Editing a nanobody against a probable uroporphyrin-III C-methyltransferase

The target, a probable uroporphyrin-III C-methyltransferase: MSDIRIARVYDDAESESRYRVLVDRLWPRGVKKDDLQFDRWDKEVAPSSELRKWFGHRAERFDEFAERYREELDSSEAPGALLDEAGDRPISLLIAAKDAEHNHAVVLKRYLEELAG

The starting binder, a nanobody (VHH): QVQLVESGGGMVQPGGSLRLSCAASGFIFRYHRLSWVRRAPGKGPEWVSTITKLLGRKSYAESVEGRFTISRDNAKNTLYLQMNSLKPEDTALYYCAKANGSSGSLSNFYWGQGTQVTVSS

A model of the two together, with the target as the first chain:
């Protein structure tokens, strides 16, 4: 059973004992690469640019966004590769987004939990 | 290390059926989409079918759609290809294939040794 949590890059650093993966396609504004404590920047697991732009952070579209993003993830090698790289380590999904309820990491976390079983 | 072992091939007459199996080891099977690819004599590899992971979406080359069915059993780490209404042009060495690496890489796959399917009168 995977231990997966979501953390913002602007908050306190996640433990070195966790697999800390940045899951945004774009690098977070105002963050120097030397200052971010992370193990991997995984752009391939982020939503497609087309889907991200369609969603536009509109909360009312979140249910459809989640369905479409799950289809992208299921067709992609990225989620399986992420779990393979993490191994037995607990996972921290790092994001920049402010909305804690309607962001892609909420969808990704659930997908990875279901995939890992 | 990743291993893919195909089986179930053989000789059949046109219109016959075969079920191919691919036993997988060395990786966590349910994490990955899997494909069948075939190589006919004198030709390059041809994608046949893919099944995804959690949602189990299936896709097929036009040449086999309606006749072949891909499936997987995650409990047994096994991929299957049910081949019905076989034609002479289905004669090929059939391989089970798994991508190596992230979703953006199309050039790096693990392959088995293949299982021969021969369809002739």
């Amino acid at each position: 059973m995977s231990d997966i949590r979501i953390a913002r890059v602007y908050d306190d650093a996640e433990s070195e004992s966790r697999y800390r993966v940045l899951v945004d396609r774009l690098w977070p504004r105002g963050v120097k690469k030397d200052d971010l404590q992370f193990d991997r920047w995984d752009k391939e697991v982020a939503p497609s640019s087309e889907l991200r732009k369609w969603f536009g952070h509109r909360a009312e579209r979140f249910d459809e966004f989640a369905e479409r993003y799950r289809e992208e993830l299921d067709s992609s090698e990225a989620p399986g590769a992420l779990l393979d790289e993490a191994g037995d380590r607990p996972i921290s999904l790092l994001i920049a987004a402010k909305d804690a309820e309607h962001n892609h990491a909420v969808v990704l976390k659930r997908y990875l939990e279901e995939l890992a079983g | 290390q990743v291993q893919l072992v195909e089986s179930g091939g053989g000789m059949v007459q046109p219109g016959g059926s075969l079920r191919l199996s691919c036993a997988a080891s060395g990786f966590i099977f349910r994490y990955h989409r899997l494909s069948w690819v075939r190589r006919a004599p004198g030709k390059g590899p041809e994608w046949v079918s893919t099944i995804t992971k959690l949602l189990g979406r299936k896709s097929y080359a036009e040449s086999v759609e309606g006749r072949f069915t891909i499936s997987r059993d995650n409990a047994k780490n096994t991929l299957y290809l049910q081949m019905n209404s076989l034609k002479p042009e289905d004669t090929a060495l059939y391989y089970c294939a798994k991508a190596n690496g992230s979703s953006g890489s199309l050039s790096n796959f693990y392959w088995g040794q293949g299982t021969q399917v021969t369809v002739s009168s």

The site was largely helical. It offered the acidic target residues E71, D74, E77 and D84, and a more hydrophobic patch around L83, Y111, L115 and A116. The binder met it mainly through its CDR1 and CDR2 loops. Numbering runs sequentially along each chain, without an antibody scheme.

All structures and binding outcomes here were computed, and nothing was measured. In each round a script made an edit to the template, the best binder up to that point.

Round 1, Y31→R in CDR1, was predicted to weaken binding greatly. The tyrosine had rested against target G80, L83, L115 and A116, whereas the arginine variant could not be placed reliably. A charged group probably suited this nonpolar surface poorly.

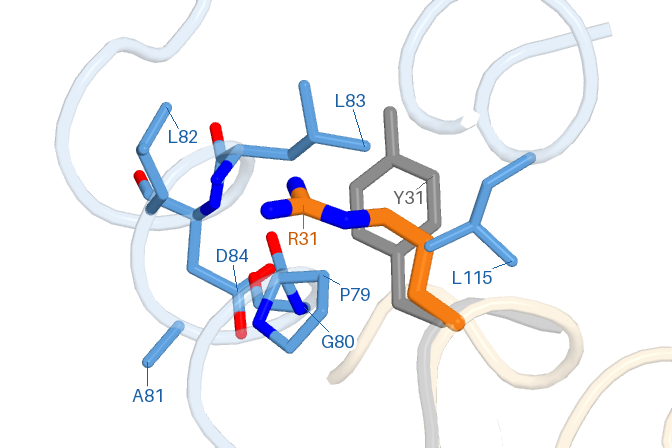
Y31→R overlaid on the template's pose, with the old side chain gray, the new one orange and target residues, including G80, L83 and L115, blue. Each close-up shows one of several predicted models, with close polar atoms joined by dashes; a bond that most other predictions lack is treated as absent in the text.

In round 2, T52→R in CDR2 was predicted to diminish binding sharply. Threonine had both touched and hydrogen-bonded to target D74. Arginine offered that acid an opposite charge but yielded no dependable complex, perhaps for lack of room.

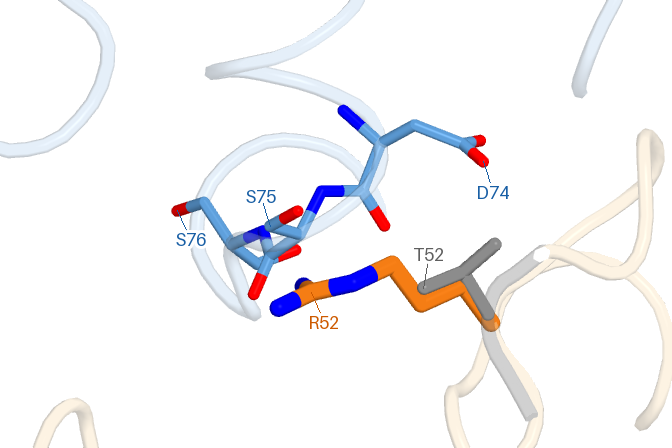
T52→R overlaid on the template's pose, beside target D74, S75 and S76.

Round 3 brought L55→R in CDR2, which was predicted to weaken binding. Arginine kept the leucine's packing against target E71 and D74 and its backbone hydrogen bond to D74. It added salt bridges to target E67 and E71, and binder H32 and R57 gained packing. However, it also approached the target's positive R70, and that repulsion may have outweighed the gains.

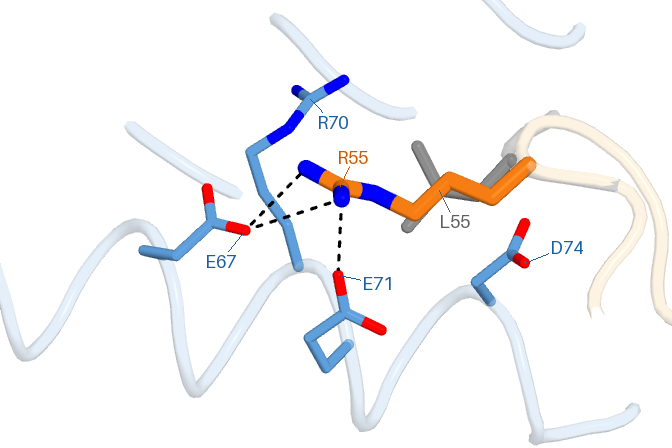
L55→R among target E67, R70, E71 and D74.

Y31→D, in round 4, was predicted to diminish binding severely. Without the ring against target G80, L83, L115 and A116, no convincing bound arrangement emerged. Both charges had now fared badly here, suggesting a need for hydrophobic bulk.

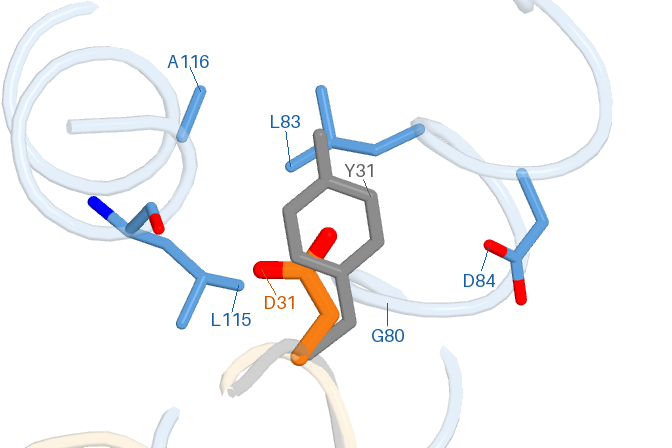
Y31→D overlaid on the template's pose, near target G80, L83, L115 and A116.

Round 5 tried R33→W in CDR1 and was predicted to weaken binding greatly. Tryptophan packed against and hydrogen-bonded to target E77, but lost the arginine's salt bridge there and its hydrogen bond to the target S75 backbone. The large ring probably disturbed its neighbours: binder Y31 shifted from target A116 to D84, while binder H32 exchanged its hydrogen bond to D84 for packing against E77.

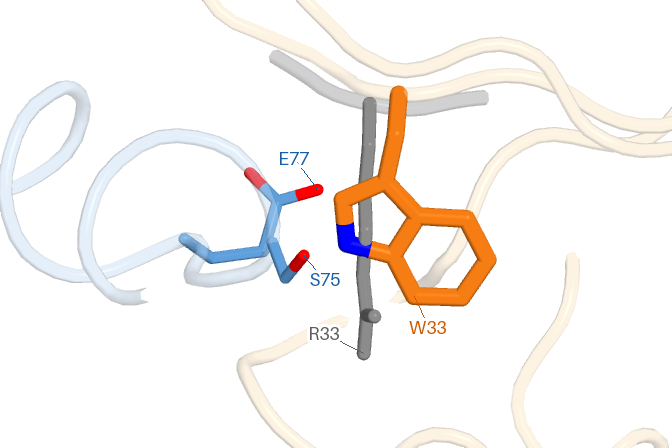
R33→W beside target S75 and E77.

With L54→Y in CDR2, round 6 was predicted to diminish binding steeply. Leucine had lain against target Y111 and E114, its backbone hydrogen-bonded to target D74. The variant had no trustworthy placement, possibly because the ring was too large.

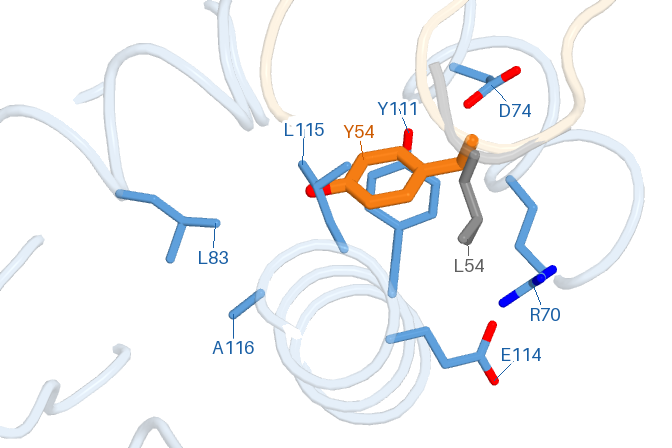
L54→Y overlaid on the template's pose, near target D74, Y111 and E114.

Round 7, L54→W, was also predicted to weaken binding severely. The leucine's fit against target Y111 and E114 again gave way to an uncertain complex, supporting the idea of limited space.

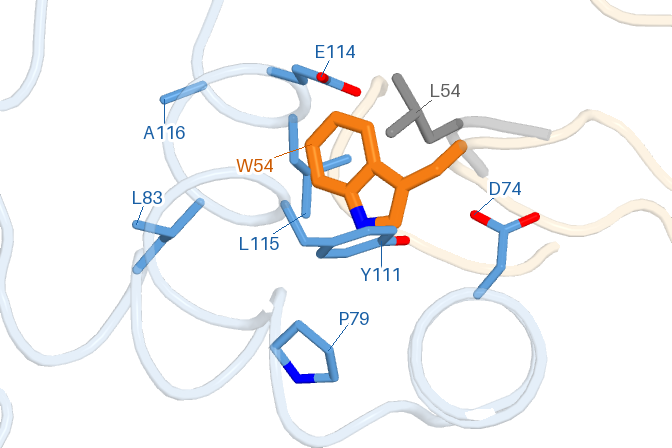
L54→W overlaid on the template's pose, near target Y111, E114 and L115.

In round 8, H32→F in CDR1 left predicted binding about the same, so the template kept histidine. A hydrogen bond to target D84 was replaced by packing against G80 and D84, apparently an even trade.

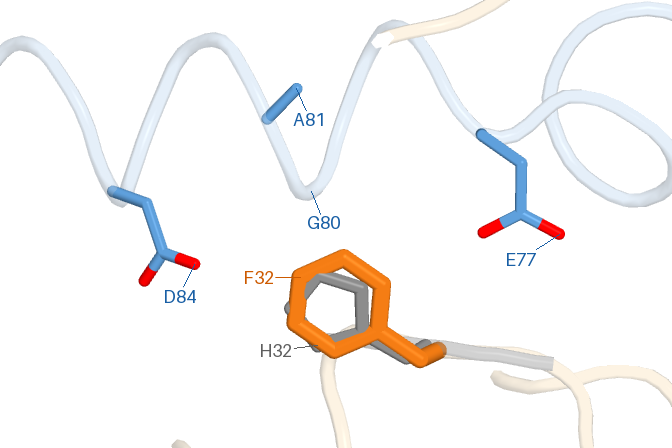
H32→F beside target E77, G80, A81 and D84.

K53→G, the CDR2 edit of round 9, was predicted to diminish binding greatly. Lysine had hydrogen-bonded to the backbone of target L73, D74 and S76 and leaned on L115. Glycine gave no reliable complex, probably because it removed this anchor and loosened the loop.

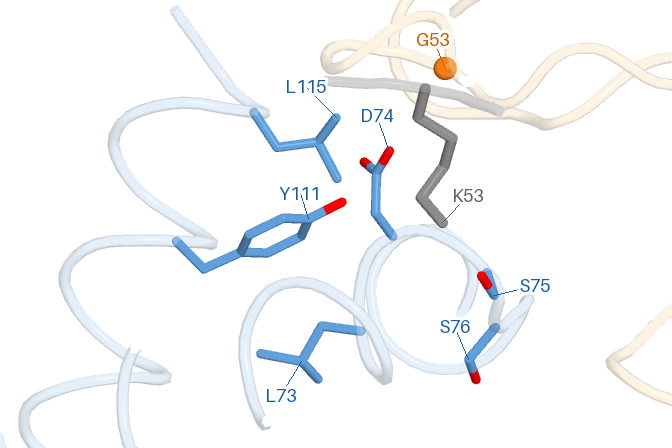
K53→G overlaid on the template's pose, near target L73, D74, S76 and L115.

Round 10 moved to CDR3, where G101→R was predicted to weaken binding. Glycine had only grazed target E77. Arginine formed salt bridges with target D42 and E44 but came close to R40. As in round 3, a nearby like charge may have outweighed the new pairings.

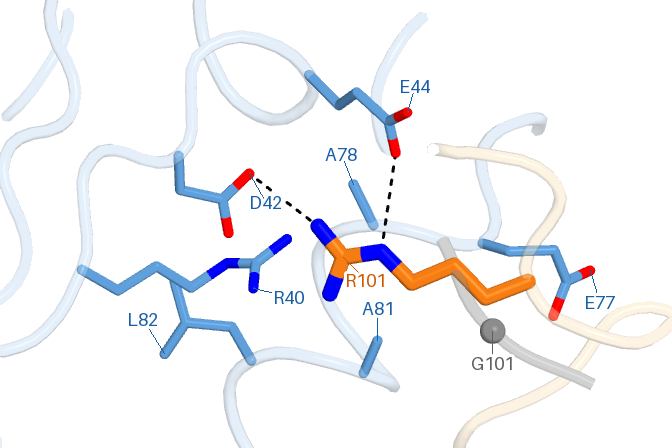
G101→R among target R40, D42, E44 and E77.

In round 11, S102→F in CDR3 was predicted to diminish binding sharply. Serine had merely brushed target R40, E44, E77 and A81, yet the variant could not be placed with confidence. Such faint contacts did not explain the loss, though the ring may have lacked room.

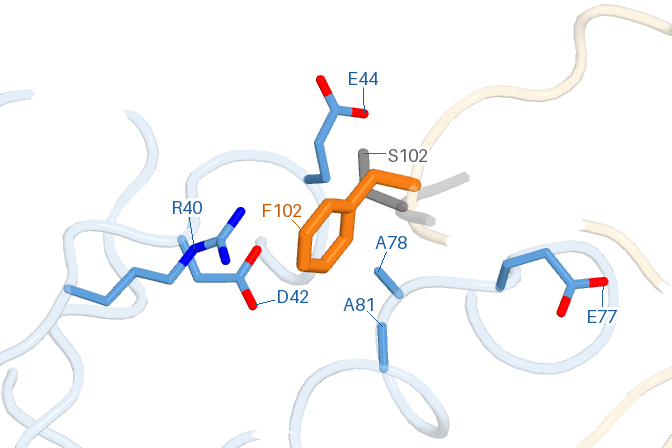
S102→F near target R40, E44, E77 and A81.

Round 12 made R30→Y in CDR1, which was predicted to weaken binding greatly. Arginine had hydrogen-bonded to the backbone of target L115 and A116, and tyrosine left the binding mode uncertain. A helix's C-terminal end exposes carbonyl oxygens, which plausibly favored a flexible, positive donor.

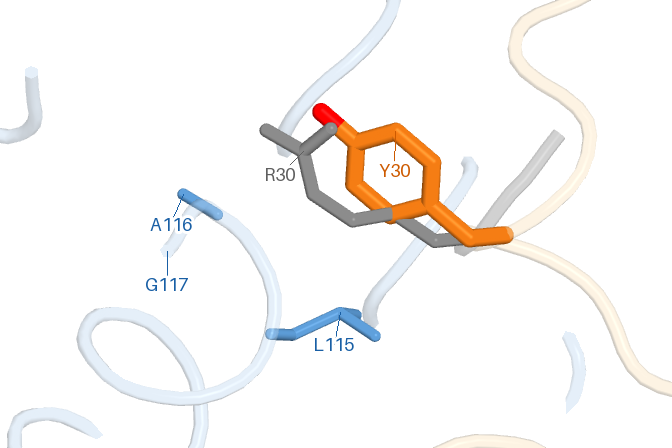
R30→Y beside target L115, A116 and G117.

In round 13, K53→Q was predicted to strengthen binding greatly, and this variant replaced the starting design as the template. Glutamine kept the hydrogen bonds to the target L73 and S76 backbone and the contact with L115. It now packed against target D74 instead of bonding to its backbone, and added a hydrogen bond to target Y111. Binder H32 and R33 gained packing against target G80 and S75, respectively, while binder L55 lost its packing with E71. A neutral amide, able both to donate and to accept hydrogen bonds, probably suited this partly hydrophobic spot better than a charge.

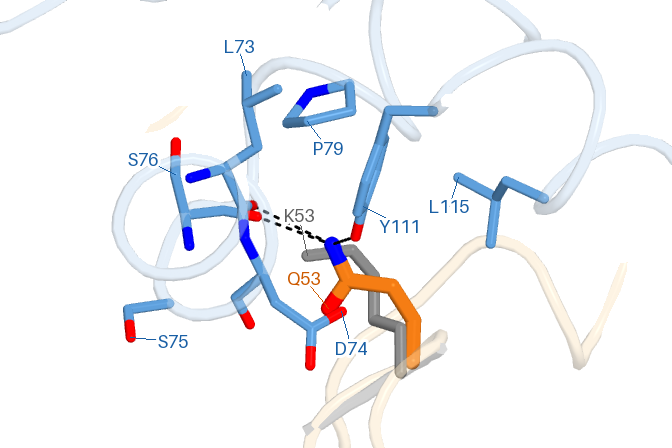
K53→Q among target L73, D74, S76, Y111 and L115.

Round 14 added R33→L, which was predicted to boost binding and joined Q53 in the template. Arginine's contacts with target S75 and salt bridge to E77 gave way to leucine packing against S76 and E77. The salt bridge was evidently dispensable, so tryptophan's earlier trouble more likely came from size or shape.

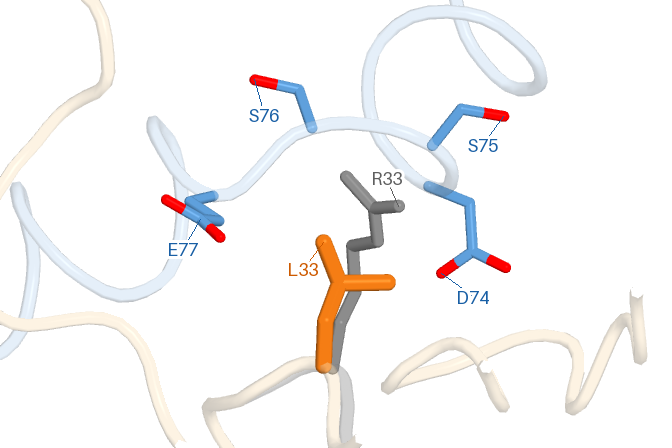
R33→L beside target S75, S76 and E77.

G104→R, in CDR3, made little difference to predicted binding in round 15 and was not kept. Neither residue held a consistent contact with the target.

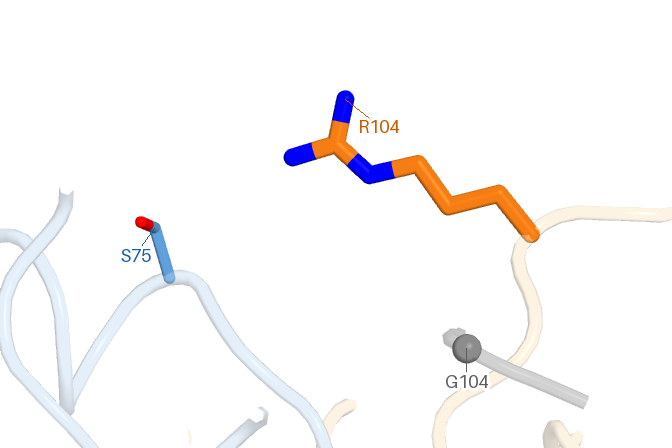
G104→R near target S75, with the template overlaid on the variant's pose.

Round 16, L54→T, was predicted to weaken binding. In this template, leucine had packed against target Y111, E114 and L115. Threonine kept the backbone hydrogen bond to target D74 and added a hydrogen bond to Y111, but no longer reached L115, and binder Y31 lost contact with target A116. The polar gain apparently did not repay the lost packing.

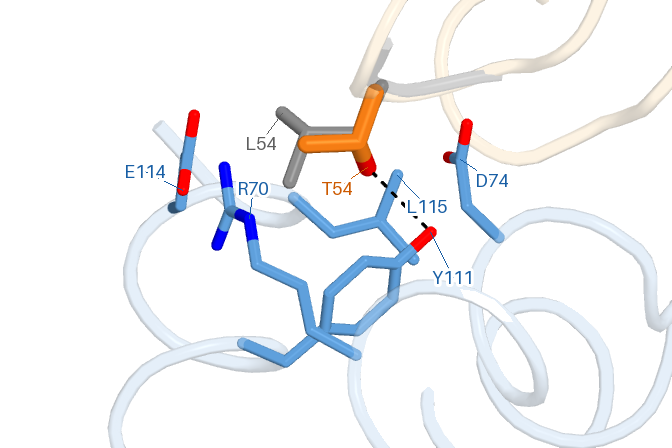
L54→T among target D74, Y111, E114 and L115.

In round 17, S103→R in CDR3 left predicted binding essentially unchanged, and the template stood. Serine had made no stable contact, and arginine only skimmed target E44 and E77.

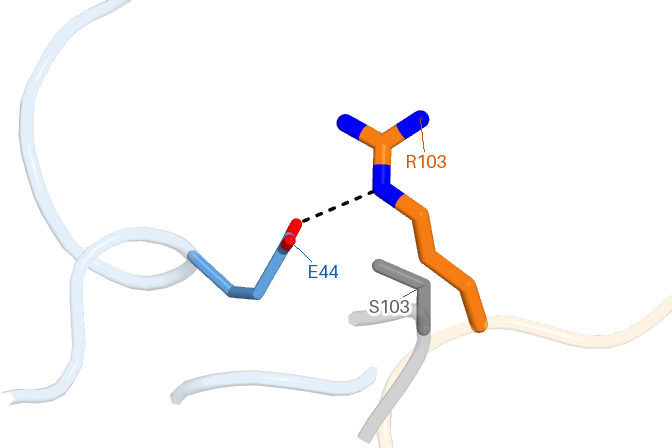
S103→R near target E44.

Round 18 tried S103→P, which had no appreciable effect on predicted binding and was not adopted. Like serine, proline made no lasting contact with the target.

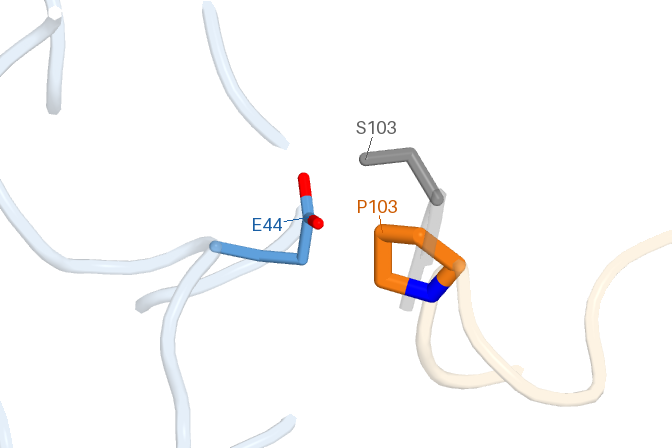
S103→P near target E44.

The best design overall carried K53→Q + R33→L and was predicted to bind far more strongly than the start, with a confidently modelled interface.

Its sequence: QVQLVESGGGMVQPGGSLRLSCAASGFIFRYHLLSWVRRAPGKGPEWVSTITQLLGRKSYAESVEGRFTISRDNAKNTLYLQMNSLKPEDTALYYCAKANGSSGSLSNFYWGQGTQVTVSS

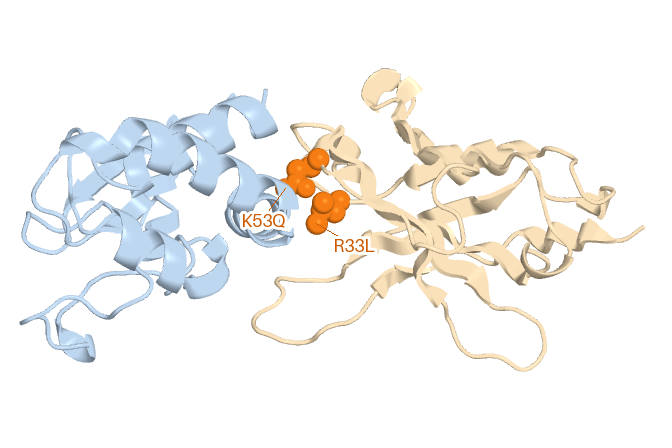
The final complex, with the target pale blue, the binder pale orange and the side chains of binder L33 and Q53 as orange spheres.

The predictions favored an interface carried by CDR1 and CDR2. In the binder's CDR1, they favored arginine at 30 for the backbone of target L115 and A116, an uncharged ring at 31 for the patch around target L83 and L115, and a medium-sized hydrophobic residue at 33 against target S76 and E77. Binder position 32 accepted either histidine or phenylalanine.

In CDR2, binder residues 52 to 55 gathered around target D74. The favored set was a small hydrogen-bonding threonine at 52, a neutral amide at 53 reaching the target's backbone and Y111, and leucines at 54 and 55. Binder R57, paired with target E71, and binder A99, against target E77, went untested.

The predictions argued against a charge at binder position 31, glycine at 53, a smaller polar residue at 54, and the aromatic rings tried at 30, 33, 54 and 102. Positions 103 and 104 tolerated their edits without benefit. Although the site was acidic, no added arginine improved predicted binding, and those that approached target R40 or R70 weakened it despite new salt bridges. Fit and well-placed hydrogen bonds appeared to matter more than extra positive charge.